# Fitting a helical minibinder to a HipA-like protein

A site that mixes aromatic side chains with exposed backbone and charged groups poses a double problem: a binder must cover the nonpolar surface without leaving buried polar atoms unpaired. A HipA-like protein from Saprospira grandis presented such a site to a 90-residue minibinder. All structures and binding outcomes described here were computational predictions, not assay results.

Target sequence: MRKATVLFKGEEAADIWQEKDGSFGFRYRDAWFADPLRPSIIFRMPKSQQEYRSEHLFAYFFSILPEGGFRKRLCRDLKIDEDDDFGLLLRLAVEDATGAITLKDVEDV

Starting binder sequence: SRRDRIFRELFFLEEALDFLEEFENGNFSPEEFEIALEQLKRIMERLFRKFRRDIEEMEDEEDRKRFRDRFDRLYRRYEREFREVLRRFR

This is the structural model for those sequences.
């Protein structure tokens, strides 16, 4: 349903999405997955498995979201449901302090 | 809700600590080790920050005390185990 491309150092490595039922998926792109020289890029989601599914947003992406009073204010200003982790993720420019992982909002699928 | 968020924070913290122990037993390429370690460090720091903030915004004093105690135990475990990993992979 809602989907974004996961970039590693600017290169398209995977997709992350939320299904209509609210569950989540993450999948390494075929080229990235097949290339032994390309690393696993997300904590606890190694390339030993190409696709991951969860009822909750995956730990890495959950960890970079705002929380508390700041989250409440931000969600109010952006008119996003405070419980909509993925919606908030897509609206924020996801940025690791090192800049290795970024998201590009791709399309509705 | 805040309570659901706190339990997810706890779940992720405990998972991350279990993974930290696996560094001793895992075979990592140099690049994958660097990526995993940097992500683990940042995830833990961010999750502890989230957990602390959510705890302090709880209205119930007894819940705050209970979760503060849980926070302290997890944080001490993290500091000990992370230092151990850094010492072994110098």
């Amino acid at each position: 349903m809602r989907k974004a491309t996961v970039l590693f150092k600017g290169e398209e490595a995977a997709d992350i999405w939320q299904e209509k039922d609210g569950s989540f998926g993450f999948r390494y792109r075929d080229a990235w997955f097949a290339d032994p020289l390309r690393p696993s890029i997300i904590f606890r989601m190694p390339k030993s498995q190409q696709e991951y599914r969860s009822e909750h947003l995956f730990a890495y992406f959950f960890s970079i979201l705002p929380e508390g009073g700041f989250r409440k204010r931000l969600c109010r200003d952006l008119k996003i449901d405070e419980d909509d982790d993925f919606g908030l993720l897509l609206r924020l420019a996801v940025e690791d302090a090192t800049g290795a992982i970024t998201l590009k909002d791709v399309e509705d699928v | 809700s805040r309570r659901d968020r706190i339990f997810r924070e706890l779940f992720f913290l405990e998972e991350a600590l279990d993974f930290l122990e696996e560094f001793e037993n895992g075979n990592f390429s140099p690049e994958e080790f660097e990526i995993a370690l940097e992500q683990l460090k940042r995830i833990m720091e961010r999750l502890f920050r989230k957990f602390r903030r959510d705890i302090e915004e709880m209205e119930d004093e007894e819940d705050r005390k209970r979760f503060r105690d849980r926070f302290d135990r997890l944080y001490r475990r993290y500091e000990r185990e992370f230092r151990e990993v850094l010492r072994r992979f110098r």

Binder helices 1 and 2 lay across a target loop running from Pro39 to Arg44 and a helical segment bearing Tyr60, Phe62 and Ser63. Each trial made one or two replacements in the parent, meaning the best binder so far.

## The aromatic surface and its charged borders

Trial 1 made Phe19Lys in helix 1, and predicted affinity went down. The parent's ring had rested against target Phe43 and Arg44, whereas the variant could not be placed reliably. Lysine probably sacrificed aromatic packing while bringing a positive charge toward the arginine.

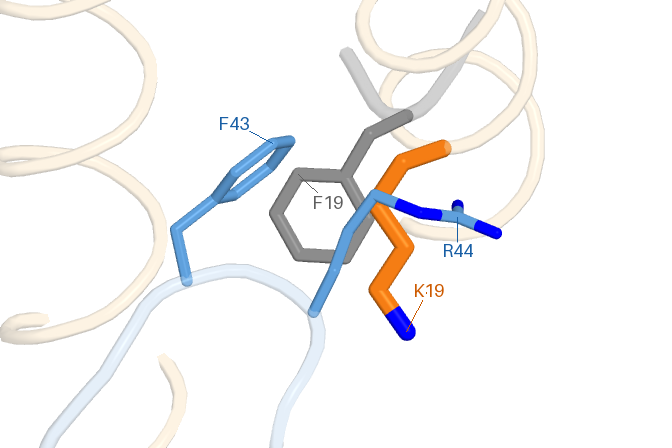
Phe19Lys beside target Phe43 and Arg44, with the old side chain gray, the new one orange and target residues blue. Here and below, any dashes link polar atoms that lie close in one sampled model; the description keeps to bonds found in a majority of the models.

Trial 2 placed Arg53Met in helix 2, leaving predicted binding level with the parent. Methionine still touched target Glu67 but could not form arginine's salt bridge, which suggested that this ion pair contributed little. The parent was retained.

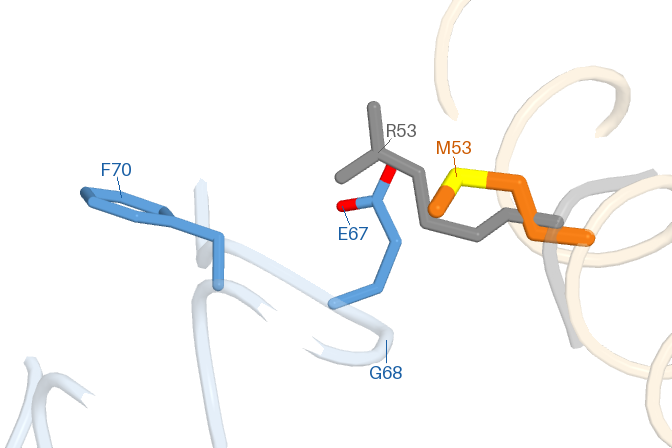
Arg53Met with target Glu67, Gly68 and Phe70.

In trial 3, the computed outcome of Arg5Leu with Ile43Val was an improvement. On helix 1, Leu5 reached target Phe62, where arginine had made no lasting contact. On helix 2, the smaller valine kept isoleucine's contacts with target Phe43, Tyr60 and Ser63. Added nonpolar coverage was a plausible cause, but neither replacement was tested alone. Both were carried forward.

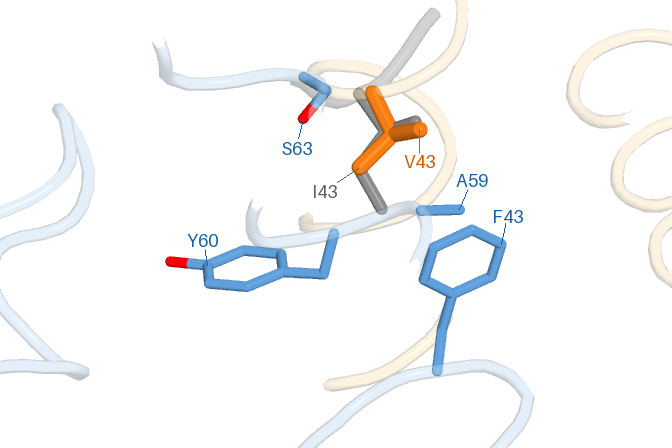
Ile43Val with target Phe43, Ala59, Tyr60 and Ser63.

Trial 4 assessed Glu84Lys, and the modelled binder performed like the parent, which was kept. Neither side chain at this helix 3 position engaged the target steadily. A salt bridge between binder Glu22 and target Arg44 disappeared without evident cost.

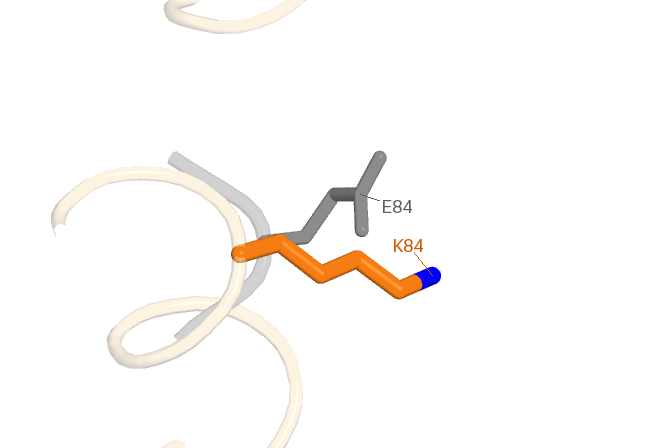
Glu84Lys, with no target residue near enough to draw.

With Glu15Ala and Glu31Asp in trial 5, the binder was expected to bind far less avidly. Glu15 on helix 1 had formed a salt bridge with target Arg44, and Glu31 on helix 2 had touched target Pro39. No dependable complex emerged for the variant. Loss of the ion pair may have mattered, but the shorter side chain at position 31 could also have contributed.

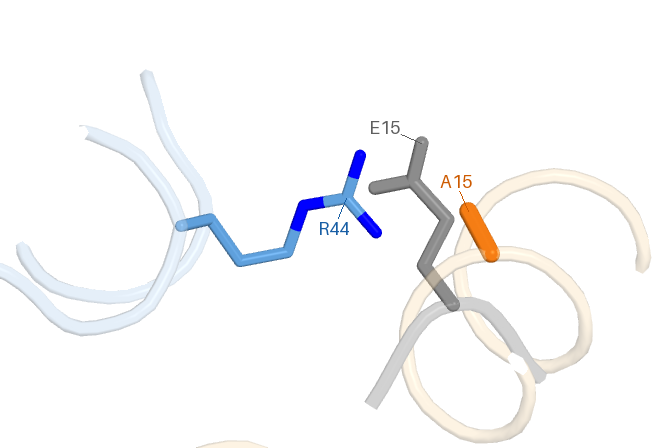
Glu15Ala with target Arg44.

## Around the target's Phe62 helix

For predicted binding, Glu9Tyr in trial 6 was detrimental. This helix 1 position still met target Phe62, but binder Leu47 lost contact with target Phe62 and Ser63. The larger ring may have disturbed the way the binder helices shared this surface.

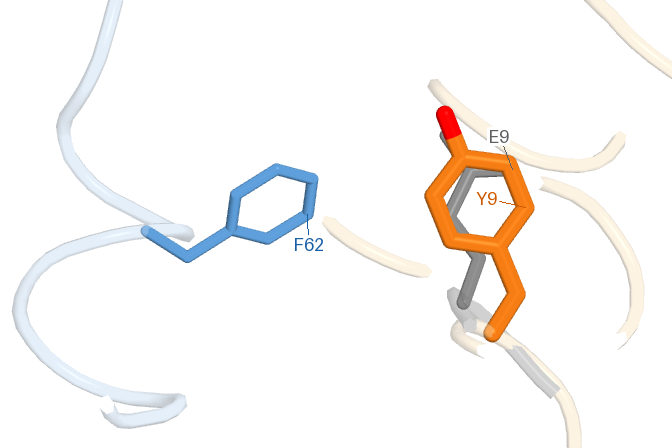
Glu9Tyr with target Phe62.

Predicted affinity for the Lys50Glu variant of trial 7 stayed about the same. From helix 2, lysine had touched target Phe62 and Ser63, hydrogen-bonded to the Leu65 backbone and paired with Glu67. Glutamate kept only the Phe62 contact and sat near the like charge of Glu67. Changes elsewhere, including a new salt bridge from binder Glu31 to target Lys9, may have compensated. The replacement was not adopted.

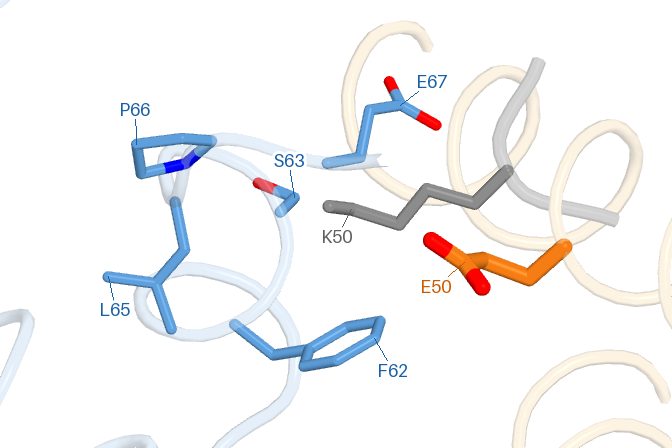
Lys50Glu with target Phe62, Ser63, Leu65 and Glu67.

Trial 8 put Val43Tyr on the binder, and computed binding fell below the parent's. Tyrosine reached target Ala59 and Phe62 but left Tyr60; the binder shifted, and its Arg8 lost a salt bridge to target Asp85. A space that accommodated isoleucine or valine was apparently too small for the ring.

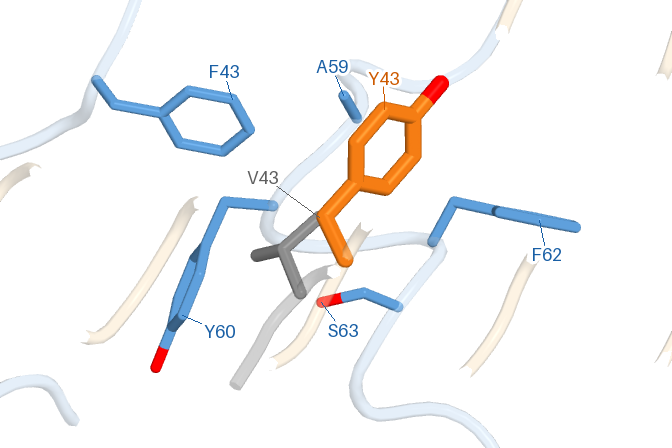
Val43Tyr with target Phe43, Ala59, Tyr60, Phe62 and Ser63.

## The flanking loops

In trial 9, the predicted outcome of Glu32Leu for target engagement was a large loss. This helix 2 glutamate had lain against target Pro39 and hydrogen-bonded to both the backbone and side chain of Ser40. Leucine cannot accept such bonds, which may explain why the variant had no convincing placement.

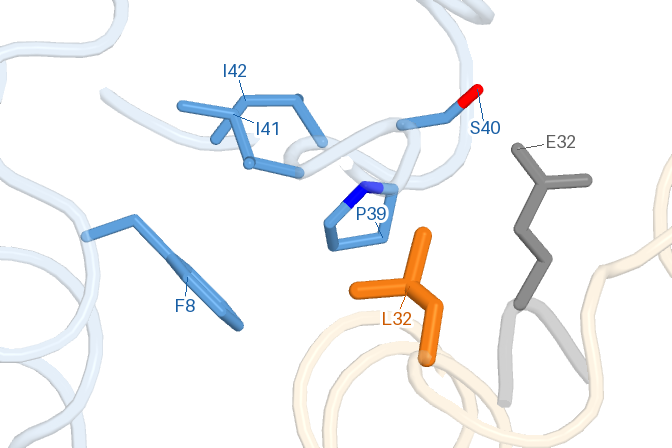
Glu32Leu with target Phe8, Pro39, Ser40, Ile41 and Ile42.

Trial 10 assessed Ala16Arg, and the modelled binder underperformed the parent. The small helix 1 alanine had fitted against target Phe43. Arginine instead approached target Arg44, and the binder shifted, plausibly because of both bulk and charge repulsion.

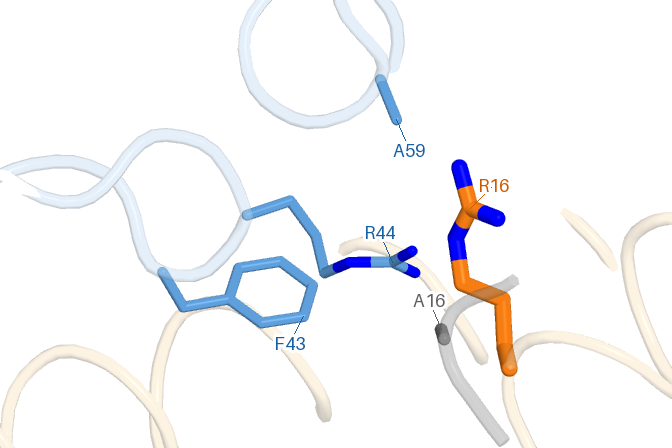
Ala16Arg with target Phe43, Arg44 and Ala59.

With Arg8Tyr in trial 11, the prediction was for less avid binding. From helix 1, arginine had contacted target His56 and Phe62 and paired with Asp85. Tyrosine retained only His56, and binder Glu9 and Phe12 also lost touch with target Phe62. A neutral ring seemed a poor substitute for arginine's reach and charge.

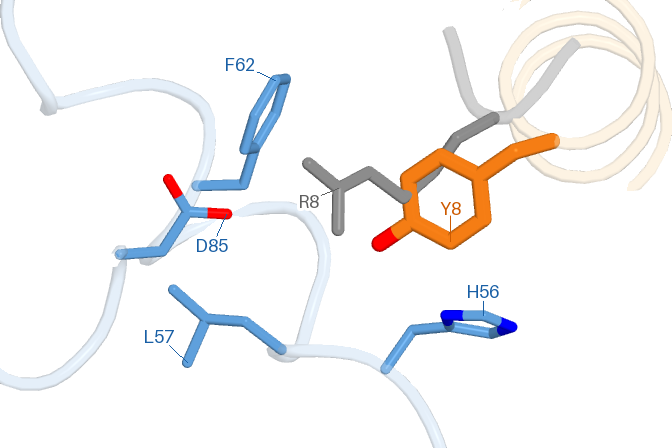
Arg8Tyr with target His56, Leu57, Phe62 and Asp85.

## The ends of binder helix 2

For predicted binding, Glu31Phe with Arg49Gln in trial 12 was neutral, and the parent stood. Glu31 had touched target Pro39 and Arg49 had only grazed target Glu67; neither new residue held a steady contact. Binder Arg46 gained bonds to target Ser63, Leu65 and Glu67, so the replaced positions either mattered little or were compensated.

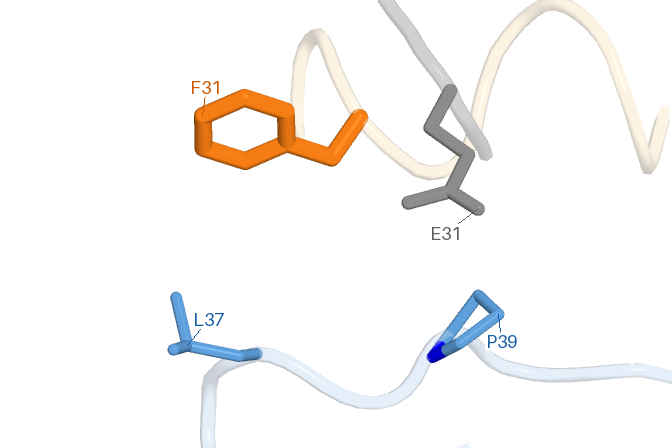
Glu31Phe with target Leu37 and Pro39.

Predicted affinity for the Lys50Trp variant of trial 13 went down. Tryptophan touched target Phe62 and hydrogen-bonded to Glu67, but gave up the salt bridge and the bond to the Leu65 backbone. Because glutamate had lost these without penalty, the bulk of the indole was the likelier cause. Consistent with crowding, binder Leu47 parted from target Ser63.

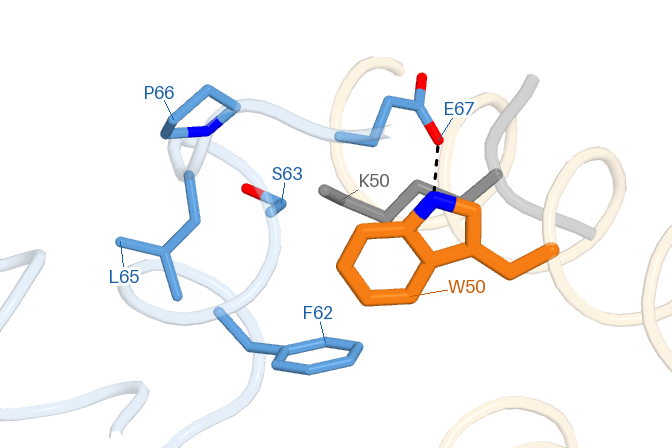
Lys50Trp with target Phe62, Ser63, Leu65 and Glu67.

Trial 14 combined Glu32Ile and Arg49Tyr, and computed binding dropped far below the parent's. Ile32 still met target Pro39 but made no hydrogen bonds to Ser40, while Tyr49 settled against target Glu67. The pairing prevented firm attribution, although the earlier leucine result pointed toward position 32.

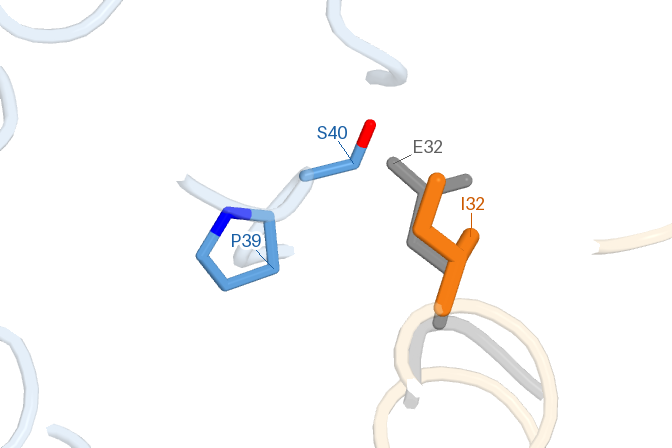
Glu32Ile with target Pro39 and Ser40.

## The target's exposed backbone

In trial 15, the predicted outcome of Phe12Leu with Gln39Ile was a large loss. Phe12 on helix 1 had covered target Ala59 and Phe62, and Gln39 on helix 2 had hydrogen-bonded to the backbone of target Ile41 and Phe43. The variant's position on the target was uncertain. Removal of the ring, the amide or both could have been responsible.

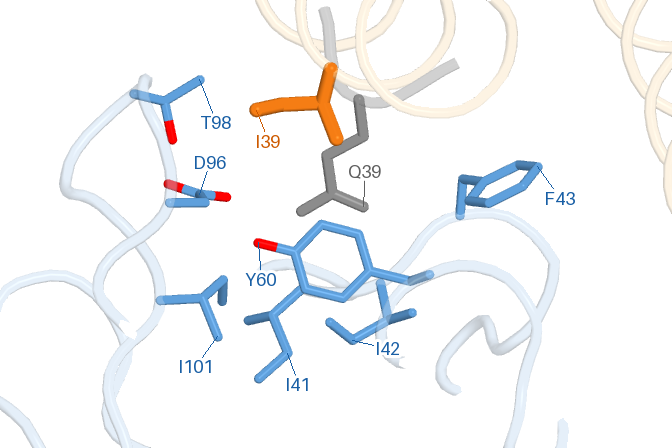
Gln39Ile, with the variant laid onto the earlier design's pose, near target Ile41, Ile42, Phe43 and Tyr60.

Trial 16 assessed Glu32Arg, and the modelled binder fell short of the parent. It adopted a different pose, in which Arg32 had no stable partner. Arginine is polar but donates hydrogen bonds, so all the variants at this position were consistent with target Ser40 needing an acceptor.

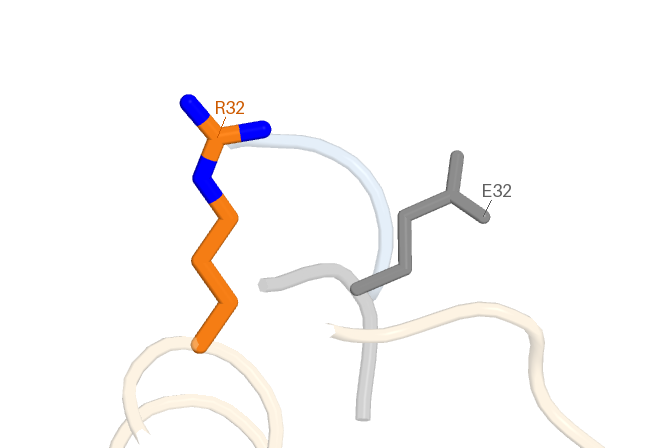
Glu32Arg, with the old binder laid onto the new pose and no target residue near enough to draw.

With Phe12Tyr in trial 17, the binder was expected to bind more avidly. The ring stayed against target Ala59 and Phe62, and the new side chain hydrogen-bonded to the backbone of target Leu57. The hydroxyl apparently added a polar bond at no cost in packing. This variant became the parent.

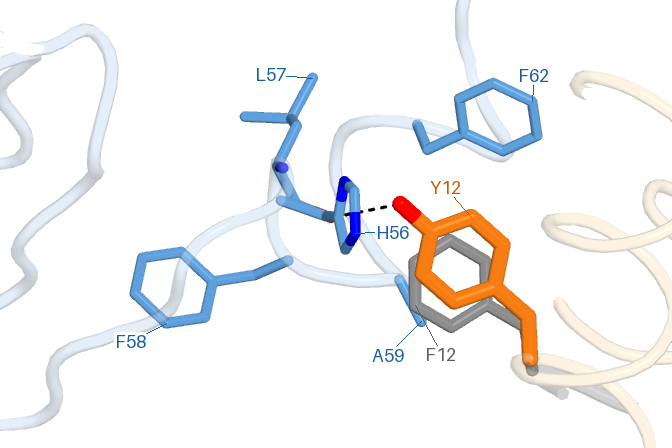
Phe12Tyr with target His56, Leu57, Ala59 and Phe62.

For predicted binding, Arg46Asn in trial 18 was beneficial. Like arginine, this helix 2 asparagine lay against target Ser63, but it also hydrogen-bonded to that residue's backbone. Binder Glu15 gained a backbone hydrogen bond with target Arg44 as well. Arginine had reached the Ser63 backbone in some earlier variants, so the shorter amide may simply have made the bond more readily. The replacement was kept.

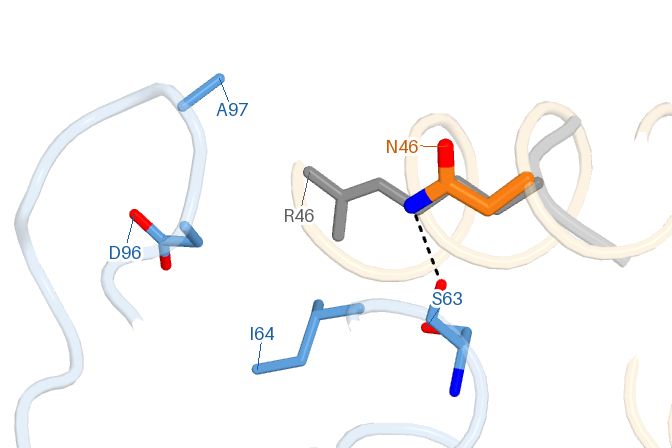
Arg46Asn with target Ser63, Ile64, Asp96 and Ala97.

## The whole interface

The best design carried Arg5Leu, Phe12Tyr, Ile43Val and Arg46Asn. Its predicted binding was far better than that of the starting binder, and its interface was modelled with confidence.

Final binder sequence: SRRDLIFRELFYLEEALDFLEEFENGNFSPEEFEIALEQLKRVMENLFRKFRRDIEEMEDEEDRKRFRDRFDRLYRRYEREFREVLRRFR

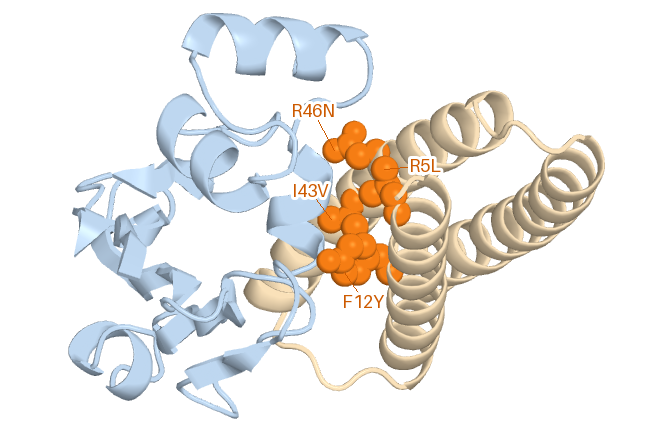
The final complex, with the target pale blue, the binder pale orange and side chains that differ from the start as orange spheres.

The predictions favored a nonpolar core accompanied by hydrogen bonds to the target's backbone. Binder Ala16, Phe19, Leu40 and Val43 covered target Phe43, with a small residue preferred at 16, an aromatic at 19 and a compact aliphatic at 43. Binder Leu5, Tyr12 and Leu47 covered target Phe62. The clearest polar preferences on the binder were a carboxylate at 32, a phenol at 12, a short amide at 46 and arginine at 8. Binder Glu15 and Gln39 also appeared worth preserving, although each was changed only in a pair.

Binder positions 53 and 84 tolerated the replacements tried, and 50 accepted a reversed charge. The predictions argued against large rings at 8, 9, 43 and 50, against positive charge at 16 or 19 near target Arg44, and above all against a nonpolar residue at 32, where glutamate satisfied target Ser40.